# Side-chain replacements in an antibody against a halobacterial cyclophilin-like protein

A binder at this site must accommodate aromatic rings, charged side chains and loops with exposed backbone, and any polar group it buries gives up hydrogen bonds to water. The target is a cyclophilin TM1367-like domain-containing protein from Halobacteria, possibly one domain of it, and the binder is an antibody Fv. All structures and binding effects here are predicted by computation, not measured in a laboratory.

Target: MSEADFVVTVDGTDIEATWVDESPETRSAIAEALPVEGEATRWGDELYFRIPVDTPAEANARAEVEPGTVAYWPQGNALCLFWGPTPASTGSEPRAASPVNVVARLDDIAPLSGLPDGGGATVRIVDC

Starting design: VH: QVQLQESGPGLVKPSETLSLTCTVSGFIDNKYLWHWVRQAPGKGLEWLGVINASGYKQYNTPFTSRLTISVDTSKNQFSLKLSSVTAADTAVYYCARGKTLDFDHWGQGTLVTVSS VL: EIVLTQSPDFQSVTPKEKVTITCRASQSVNEFLHWYQQKPDQSPKLLIKHATELQSGIPSRFSGSGSGTDFTLTINSLEAEDAATYYCQQAIFPPSTFGQGTKLEIK

Co-folded model of the target and the binder:
Amino acid sequence: MSEADFVVTVDGTDIEATWVDESPETRSAIAEALPVEGEATRWGDELYFRIPVDTPAEANARAEVEPGTVAYWPQGNALCLFWGPTPASTGSEPRAASPVNVVARLDDIAPLSGLPDGGGATVRIVDC
Amino acid sequence: QVQLQESGPGLVKPSETLSLTCTVSGFIDNKYLWHWVRQAPGKGLEWLGVINASGYKQYNTPFTSRLTISVDTSKNQFSLKLSSVTAADTAVYYCARGKTLDFDHWGQGTLVTVSS
Amino acid sequence: EIVLTQSPDFQSVTPKEKVTITCRASQSVNEFLHWYQQKPDQSPKLLIKHATELQSGIPSRFSGSGSGTDFTLTINSLEAEDAATYYCQQAIFPPSTFGQGTKLEIK
């Protein structure tokens, strides 16, 4: 059986994702807004795009995240995909410019690691 | 008090590479991000890109194929190269510092003219 | 890309008068809007950060207001040295963009 909760499609490549419980209010708001789609902006080893969700930073919001993190960024009303360092990073860690609400994990970051440097991407997210 | 100073050739021929260096009187460390911004004569400001002290960078989308930003923390310098220039690249080029996109310190700017 | 439209493009003003410059964003930037002053042949100078935070060393006659899409820079009693071009900047996320500028001249 599939363990995936939703699928993230990046320029036509599908990546399965699983919700986590770090940010329950934001997770619920995002789940209600699916499907979402946008032209994502590249920020180091991060892609983000605006979504129709407006939730504040939750108690577990944090700037340092793990490779494969899906998070909501309150500052930009954006959904973020992280797979490596960004200009906000202080070392090799993925890092947002300001605290984000972590909502999910990607199964596999290899499709993101292979993206050409500097380019944006079309990102679509659909529940399973 | 940190000061930034741009240096490099003021005249570049079309199709060649524009190359500039920003020298920082303080330290280039990861407390701040290091930016390039330009201003065509009589026009507004255009953000080109950013680099951190570890070398992680991001360029403004139209420039991703032509722009290279690099950093040398041992020299307290960061650099800009813009390839395949045209007359549209004639501008005053500024280096700037910010915690993120809040440019609280700027170099004095250097005019680069693209002309044959 | 977030487009910022300033108004007016140009204003000729009398010293001691109140001056208002507006900036409208094509989509919400929340509070992440900055204002810069640029005098002729000088680099820009950060005046106000996050819509309302007056920067150290900037005279108190400058103030900023707004959130979302509509922002205002106010100079409450114009001084001669305030003749400059003023830019708003969205700083919510890259690519950062600037308004087209508002030039103030002294009558």

Numbering is sequential along each chain. Each design is made from and compared with the parent, the best design so far.

## Heavy-chain Asn52Ser and light-chain Phe93Ile

Heavy-chain Asn52 hydrogen-bonds to the backbone of target Pro87 and Ser89, while light-chain Phe93 lies against target Tyr48, Arg50, Trp73 and Gly76. With serine and isoleucine in their places, computed binding goes down sharply. No reliable complex emerges, and either replacement could be responsible.

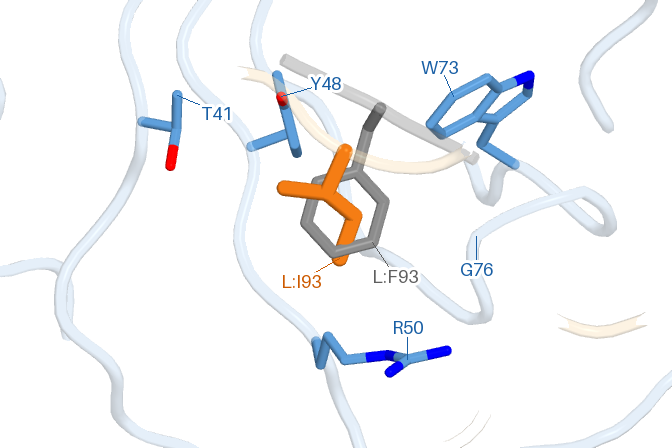
Light-chain Phe93Ile is overlaid on the parent's pose, with the old side chain gray, the new one orange, and target Thr41, Tyr48, Arg50, Trp73 and Gly76 blue. Only one of the repeated predictions is pictured each time, with dashes for its possible hydrogen bonds; a bond that most other predictions lack is treated as absent in the text.

## Heavy-chain Thr100Ile and light-chain Phe32Tyr

Heavy-chain Thr100 in CDR-H3 has no steady target contact, and light-chain Phe32 in CDR-L1 touches target Gln75. Computed binding goes up, and this design becomes the parent. Ile100 reaches target Ala97, while Tyr32 keeps the Gln75 contact. Heavy-chain Leu33 also gains target Pro87, and heavy-chain Gln58 bonds to the backbone of target Gly118. Added nonpolar contact may help, but neither replacement is tested alone.

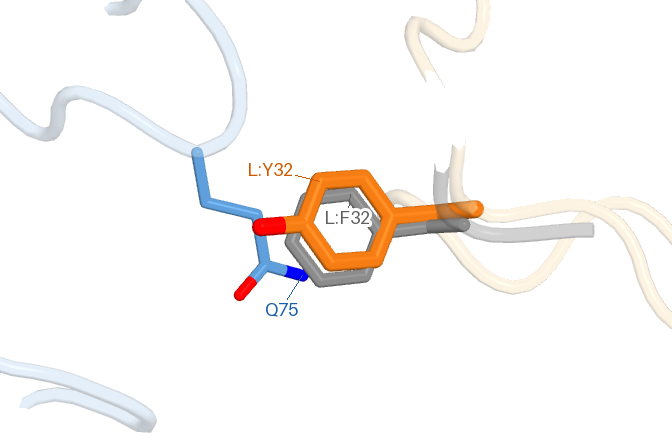
Light-chain Phe32Tyr is shown beside target Gln75.

## Heavy-chain Asn52Leu

Leucine replaces the CDR-H2 asparagine that bonds to the backbone of target Pro87 and Ser89. Computed binding falls steeply, and the complex cannot be modelled with confidence. Leucine is similar in size but has no amide, so the loss of those hydrogen bonds is a likely cause.

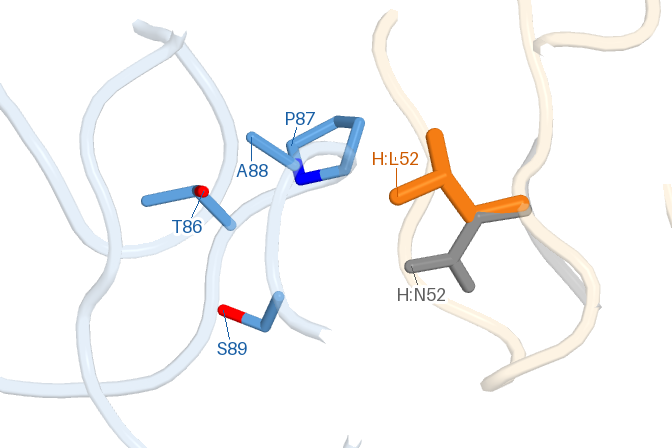
Heavy-chain Asn52Leu is overlaid on the parent's pose near target Thr86, Pro87, Ala88 and Ser89.

## Light-chain Tyr32Glu

Tyr32, which rests against target Gln75, becomes a negatively charged glutamate. Computed binding is essentially unchanged, and the parent stays. Glu32 touches and hydrogen-bonds to Gln75, but light-chain Ile92 and Pro94 lose their backbone bonds to the target. The gains and losses may cancel.

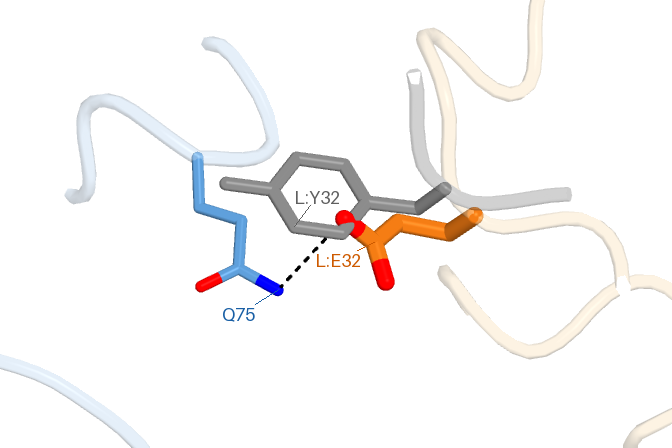
Light-chain Tyr32Glu appears with target Gln75.

## Light-chain Tyr32Pro

Proline replaces the same tyrosine beside target Gln75. Computed binding holds level, so tyrosine is retained. Pro32 still touches Gln75, while hydrogen bonds elsewhere are both gained and lost. This contact apparently does not need an aromatic ring.

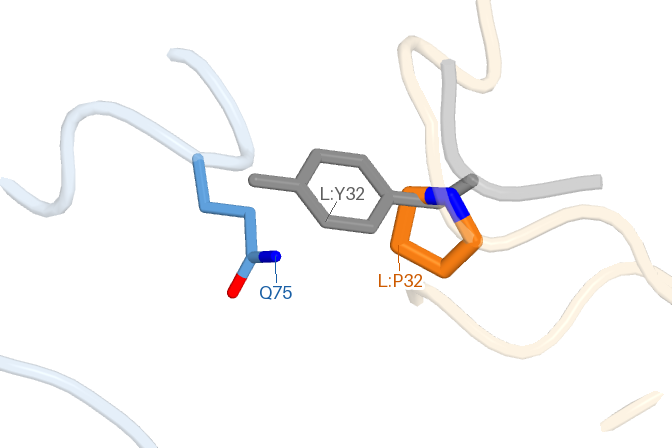
Light-chain Tyr32Pro is drawn next to target Gln75.

## Heavy-chain Lys57Phe

Lys57 in CDR-H2 only grazes target Gly44 and Pro87. Phenylalanine leaves computed binding about where it was and is not kept. The ring brushes the same residues and target Asp117, probably too lightly to matter.

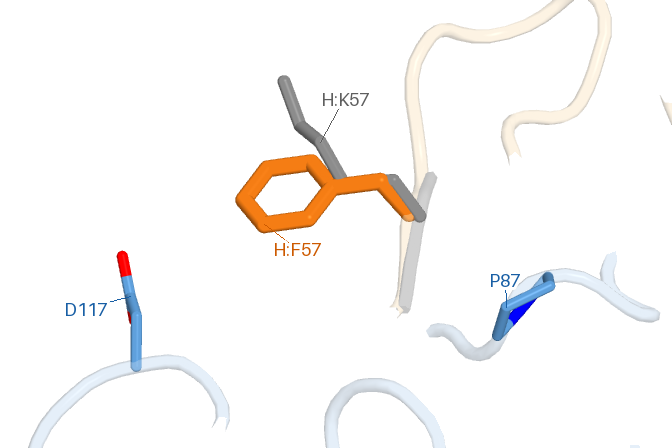
Heavy-chain Lys57Phe is shown with target Pro87 and Asp117.

## Heavy-chain Gln58Tyr

Gln58 in CDR-H2 hydrogen-bonds to the target backbone at Arg42, Trp43, Gly44 and Gly118, and lies against the first two. With tyrosine, computed binding goes down. The ring contacts target Thr41, Arg42 and Trp43 but makes none of those bonds, suggesting that packing cannot substitute for an amide able to both donate and accept them.

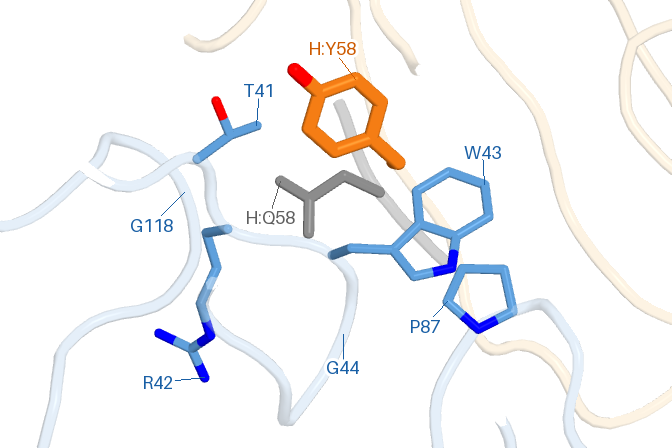
Heavy-chain Gln58Tyr appears among target Thr41, Arg42, Trp43, Gly44, Pro87 and Gly118.

## Heavy-chain Gln58Trp and light-chain Ile92Tyr

Tryptophan replaces the same backbone-binding glutamine. Tyrosine replaces light-chain Ile92 in CDR-L3, which touches target Gln75 and Gly76 and bonds to Gln75 through its own backbone. A large drop in computed binding follows, with no dependable pose. Loss of the amide and added bulk are plausible causes, though the two replacements cannot be separated.

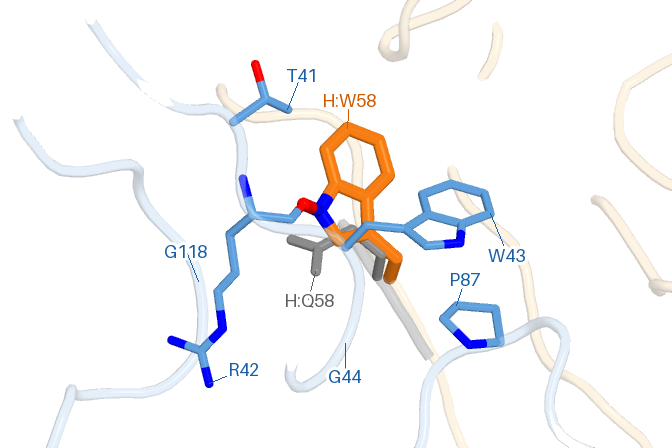
Heavy-chain Gln58Trp is drawn with target Thr41, Arg42, Trp43, Gly44, Pro87 and Gly118.

## Heavy-chain Leu33Tyr

Leu33 in CDR-H1 sits against the rings of target Trp43 and Pro87. Tyrosine sends computed binding far down and leaves the binder's placement uncertain. Its larger, hydroxyl-tipped ring may not fit the nonpolar space that leucine occupies.

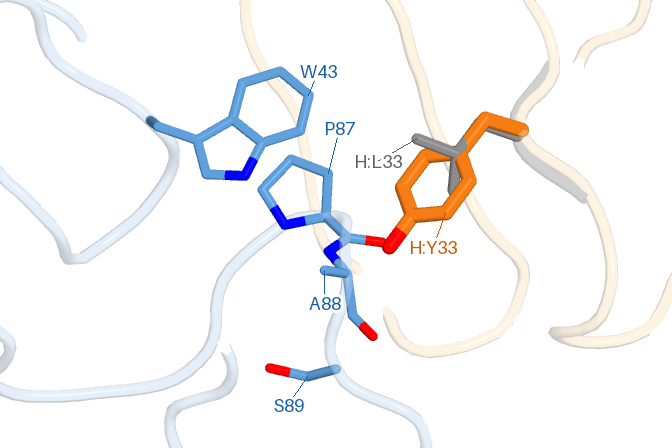
Heavy-chain Leu33Tyr is overlaid on the parent's pose beside target Trp43, Pro87, Ala88 and Ser89.

## Light-chain Asn30Thr

This CDR-L1 asparagine hydrogen-bonds to target Asn77 and the backbone of target Gln75. Computed binding goes down with threonine. Thr30 makes neither bond and scarcely reaches Gln75, and two hydrogen bonds elsewhere disappear. The shorter, branched side chain probably cannot span the same partners.

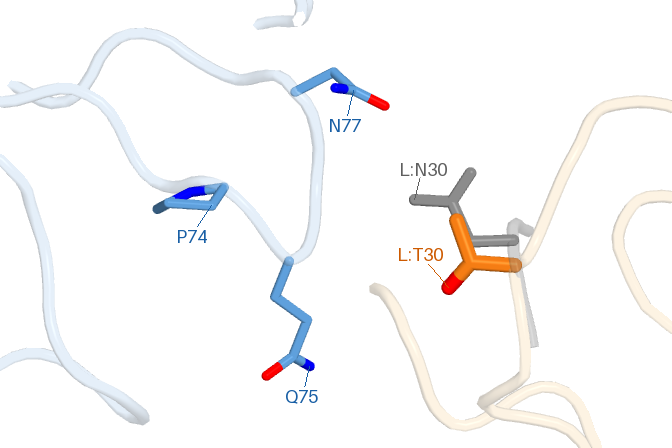
Light-chain Asn30Thr is shown near target Pro74, Gln75 and Asn77.

## Heavy-chain Asn30Asp

Heavy-chain Asn30 in CDR-H1 touches target Thr90 and bonds to its backbone. Aspartate makes little difference to computed binding, and the parent stands. The contact survives without the hydrogen bond, which suggests that this bond contributes little.

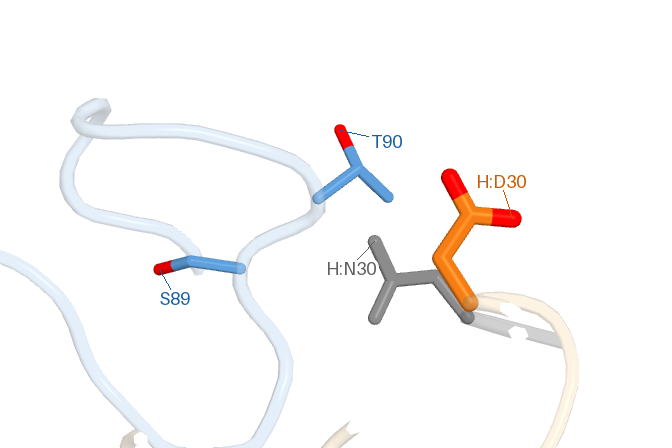
Heavy-chain Asn30Asp appears beside target Ser89 and Thr90.

## Heavy-chain Val50Ile

Val50 in CDR-H2 contacts target Trp43 and Pro87, and isoleucine enlarges it by one carbon. Computed binding declines. Ile50 keeps both contacts, but heavy-chain Leu33 loses its own with Pro87, so the extra bulk may crowd a closely fitted cluster.

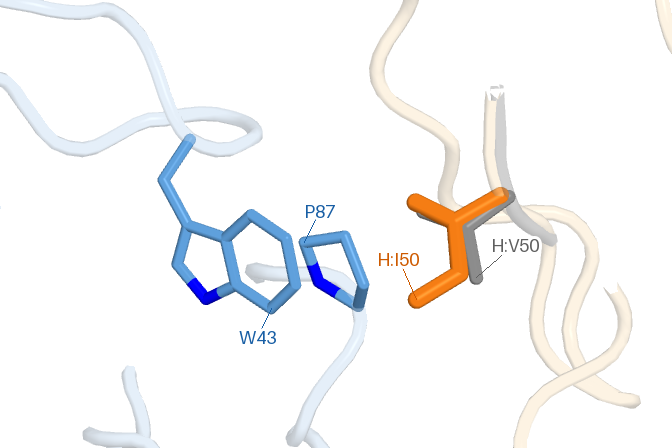
Heavy-chain Val50Ile is drawn with target Trp43 and Pro87.

## Heavy-chain Leu33Met and light-chain Asn30Gln

Heavy-chain Leu33 rests on target Trp43 and Pro87, and light-chain Asn30 bonds to target Gln75 and Asn77. Both replacements lengthen the side chain while preserving its general chemistry. Computed binding goes down greatly, and no trustworthy complex is available to inspect. Shape may matter at either position or both.

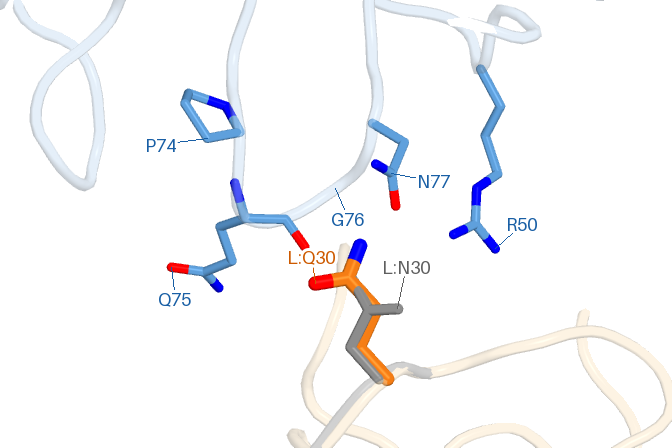
Light-chain Asn30Gln is overlaid on the parent's pose near target Arg50, Pro74, Gln75, Gly76 and Asn77.

## Heavy-chain Asn30Gln

Glutamine lengthens the amide side chain that meets target Thr90. There is no appreciable change in computed binding, so asparagine remains. Gln30 keeps both the contact and the backbone bond, consistent with a tolerant position.

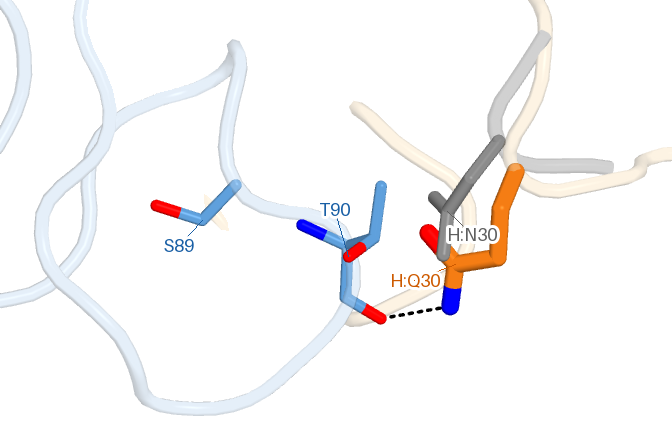
Heavy-chain Asn30Gln is shown with target Ser89 and Thr90.

## Heavy-chain Tyr56Asn

Tyr56 in CDR-H2 lies along target Pro85 and Thr86. With the smaller asparagine, computed binding goes up, and the replacement is carried forward. Asn56 retains both contacts, heavy-chain Ser54 gains a bond to the backbone of target Thr90, and light-chain Gln27 loses one to target Arg50. The loop may settle better without the ring, but the same exchange of bonds accompanies light-chain Tyr32Pro without benefit, so the contacts do not fully explain the gain.

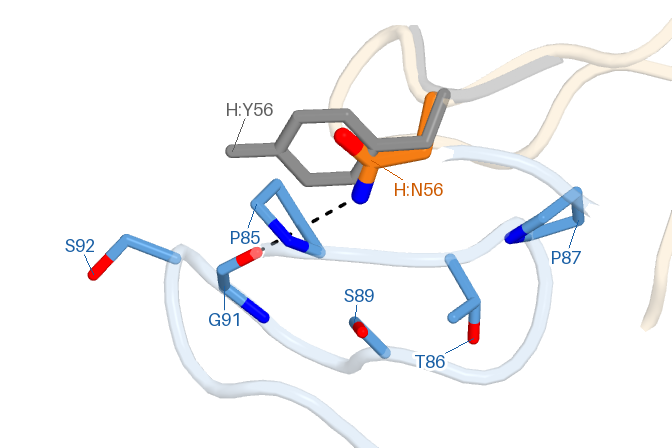
Heavy-chain Tyr56Asn appears with target Pro85, Thr86, Pro87, Ser89, Gly91 and Ser92.

## Light-chain Pro94Ile

Pro94 in CDR-L3 touches target Trp43, and its backbone bonds to target Tyr48. Computed binding rises sharply with isoleucine, and this design becomes the parent. Ile94 keeps both interactions and adds target Thr41, while heavy-chain Ile100 now reaches Trp43. Light-chain Ile92 switches its backbone bond from target Gln75 to Tyr48 and takes over contact with target Trp73 from light-chain Phe93. A larger nonpolar side chain, free of proline's backbone constraint, plausibly improves the fit around Trp43.

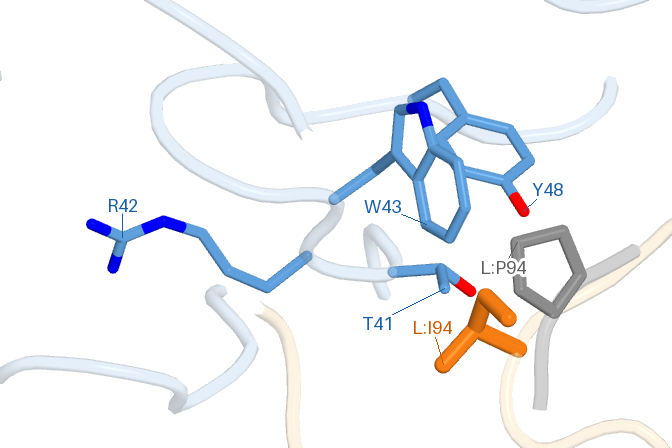
Light-chain Pro94Ile is drawn among target Thr41, Arg42, Trp43 and Tyr48.

## The final design and the needs of the site

The best design carries heavy-chain Tyr56Asn and Thr100Ile with light-chain Phe32Tyr and Pro94Ile. Its computed binding is far above that of the starting design, and its interface is confidently predicted.

Final design: VH: QVQLQESGPGLVKPSETLSLTCTVSGFIDNKYLWHWVRQAPGKGLEWLGVINASGNKQYNTPFTSRLTISVDTSKNQFSLKLSSVTAADTAVYYCARGKILDFDHWGQGTLVTVSS VL: EIVLTQSPDFQSVTPKEKVTITCRASQSVNEYLHWYQQKPDQSPKLLIKHATELQSGIPSRFSGSGSGTDFTLTINSLEAEDAATYYCQQAIFIPSTFGQGTKLEIK

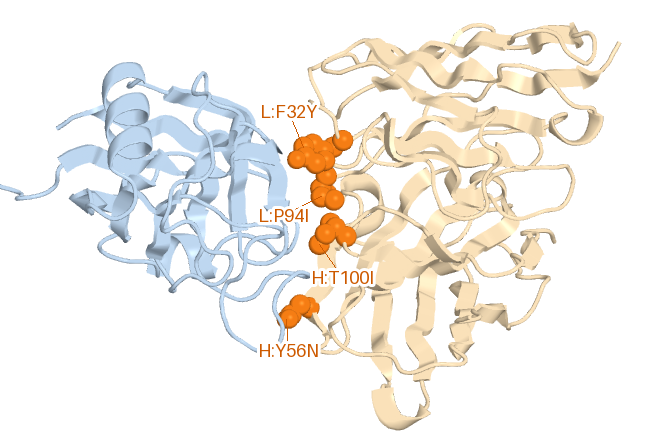
The whole final complex shows the target in pale blue and the binder in pale orange, with side chains that differ from the start as orange spheres.

The predictions favor closely fitted aliphatic side chains around target Trp43: heavy-chain Leu33, Val50 and Ile100, and light-chain Ile94. Leu33 and Val50 also cover target Pro87. Light-chain Ile92 and Phe93 cover the patch around target Tyr48 and Trp73, although neither is varied alone.

They also favor amides facing the target's backbone, at heavy-chain Asn52 and Gln58 and light-chain Asn30. Asparagine is preferred to tyrosine at heavy-chain position 56, where it bonds to the backbone of target Gly91 in the final complex. Heavy-chain positions 30 and 57 and light-chain position 32 tolerate the replacements tried. For predicted binding, the changes to avoid are added bulk at heavy-chain positions 33 and 50, and loss of the amide at heavy-chain positions 52 and 58 or light-chain position 30.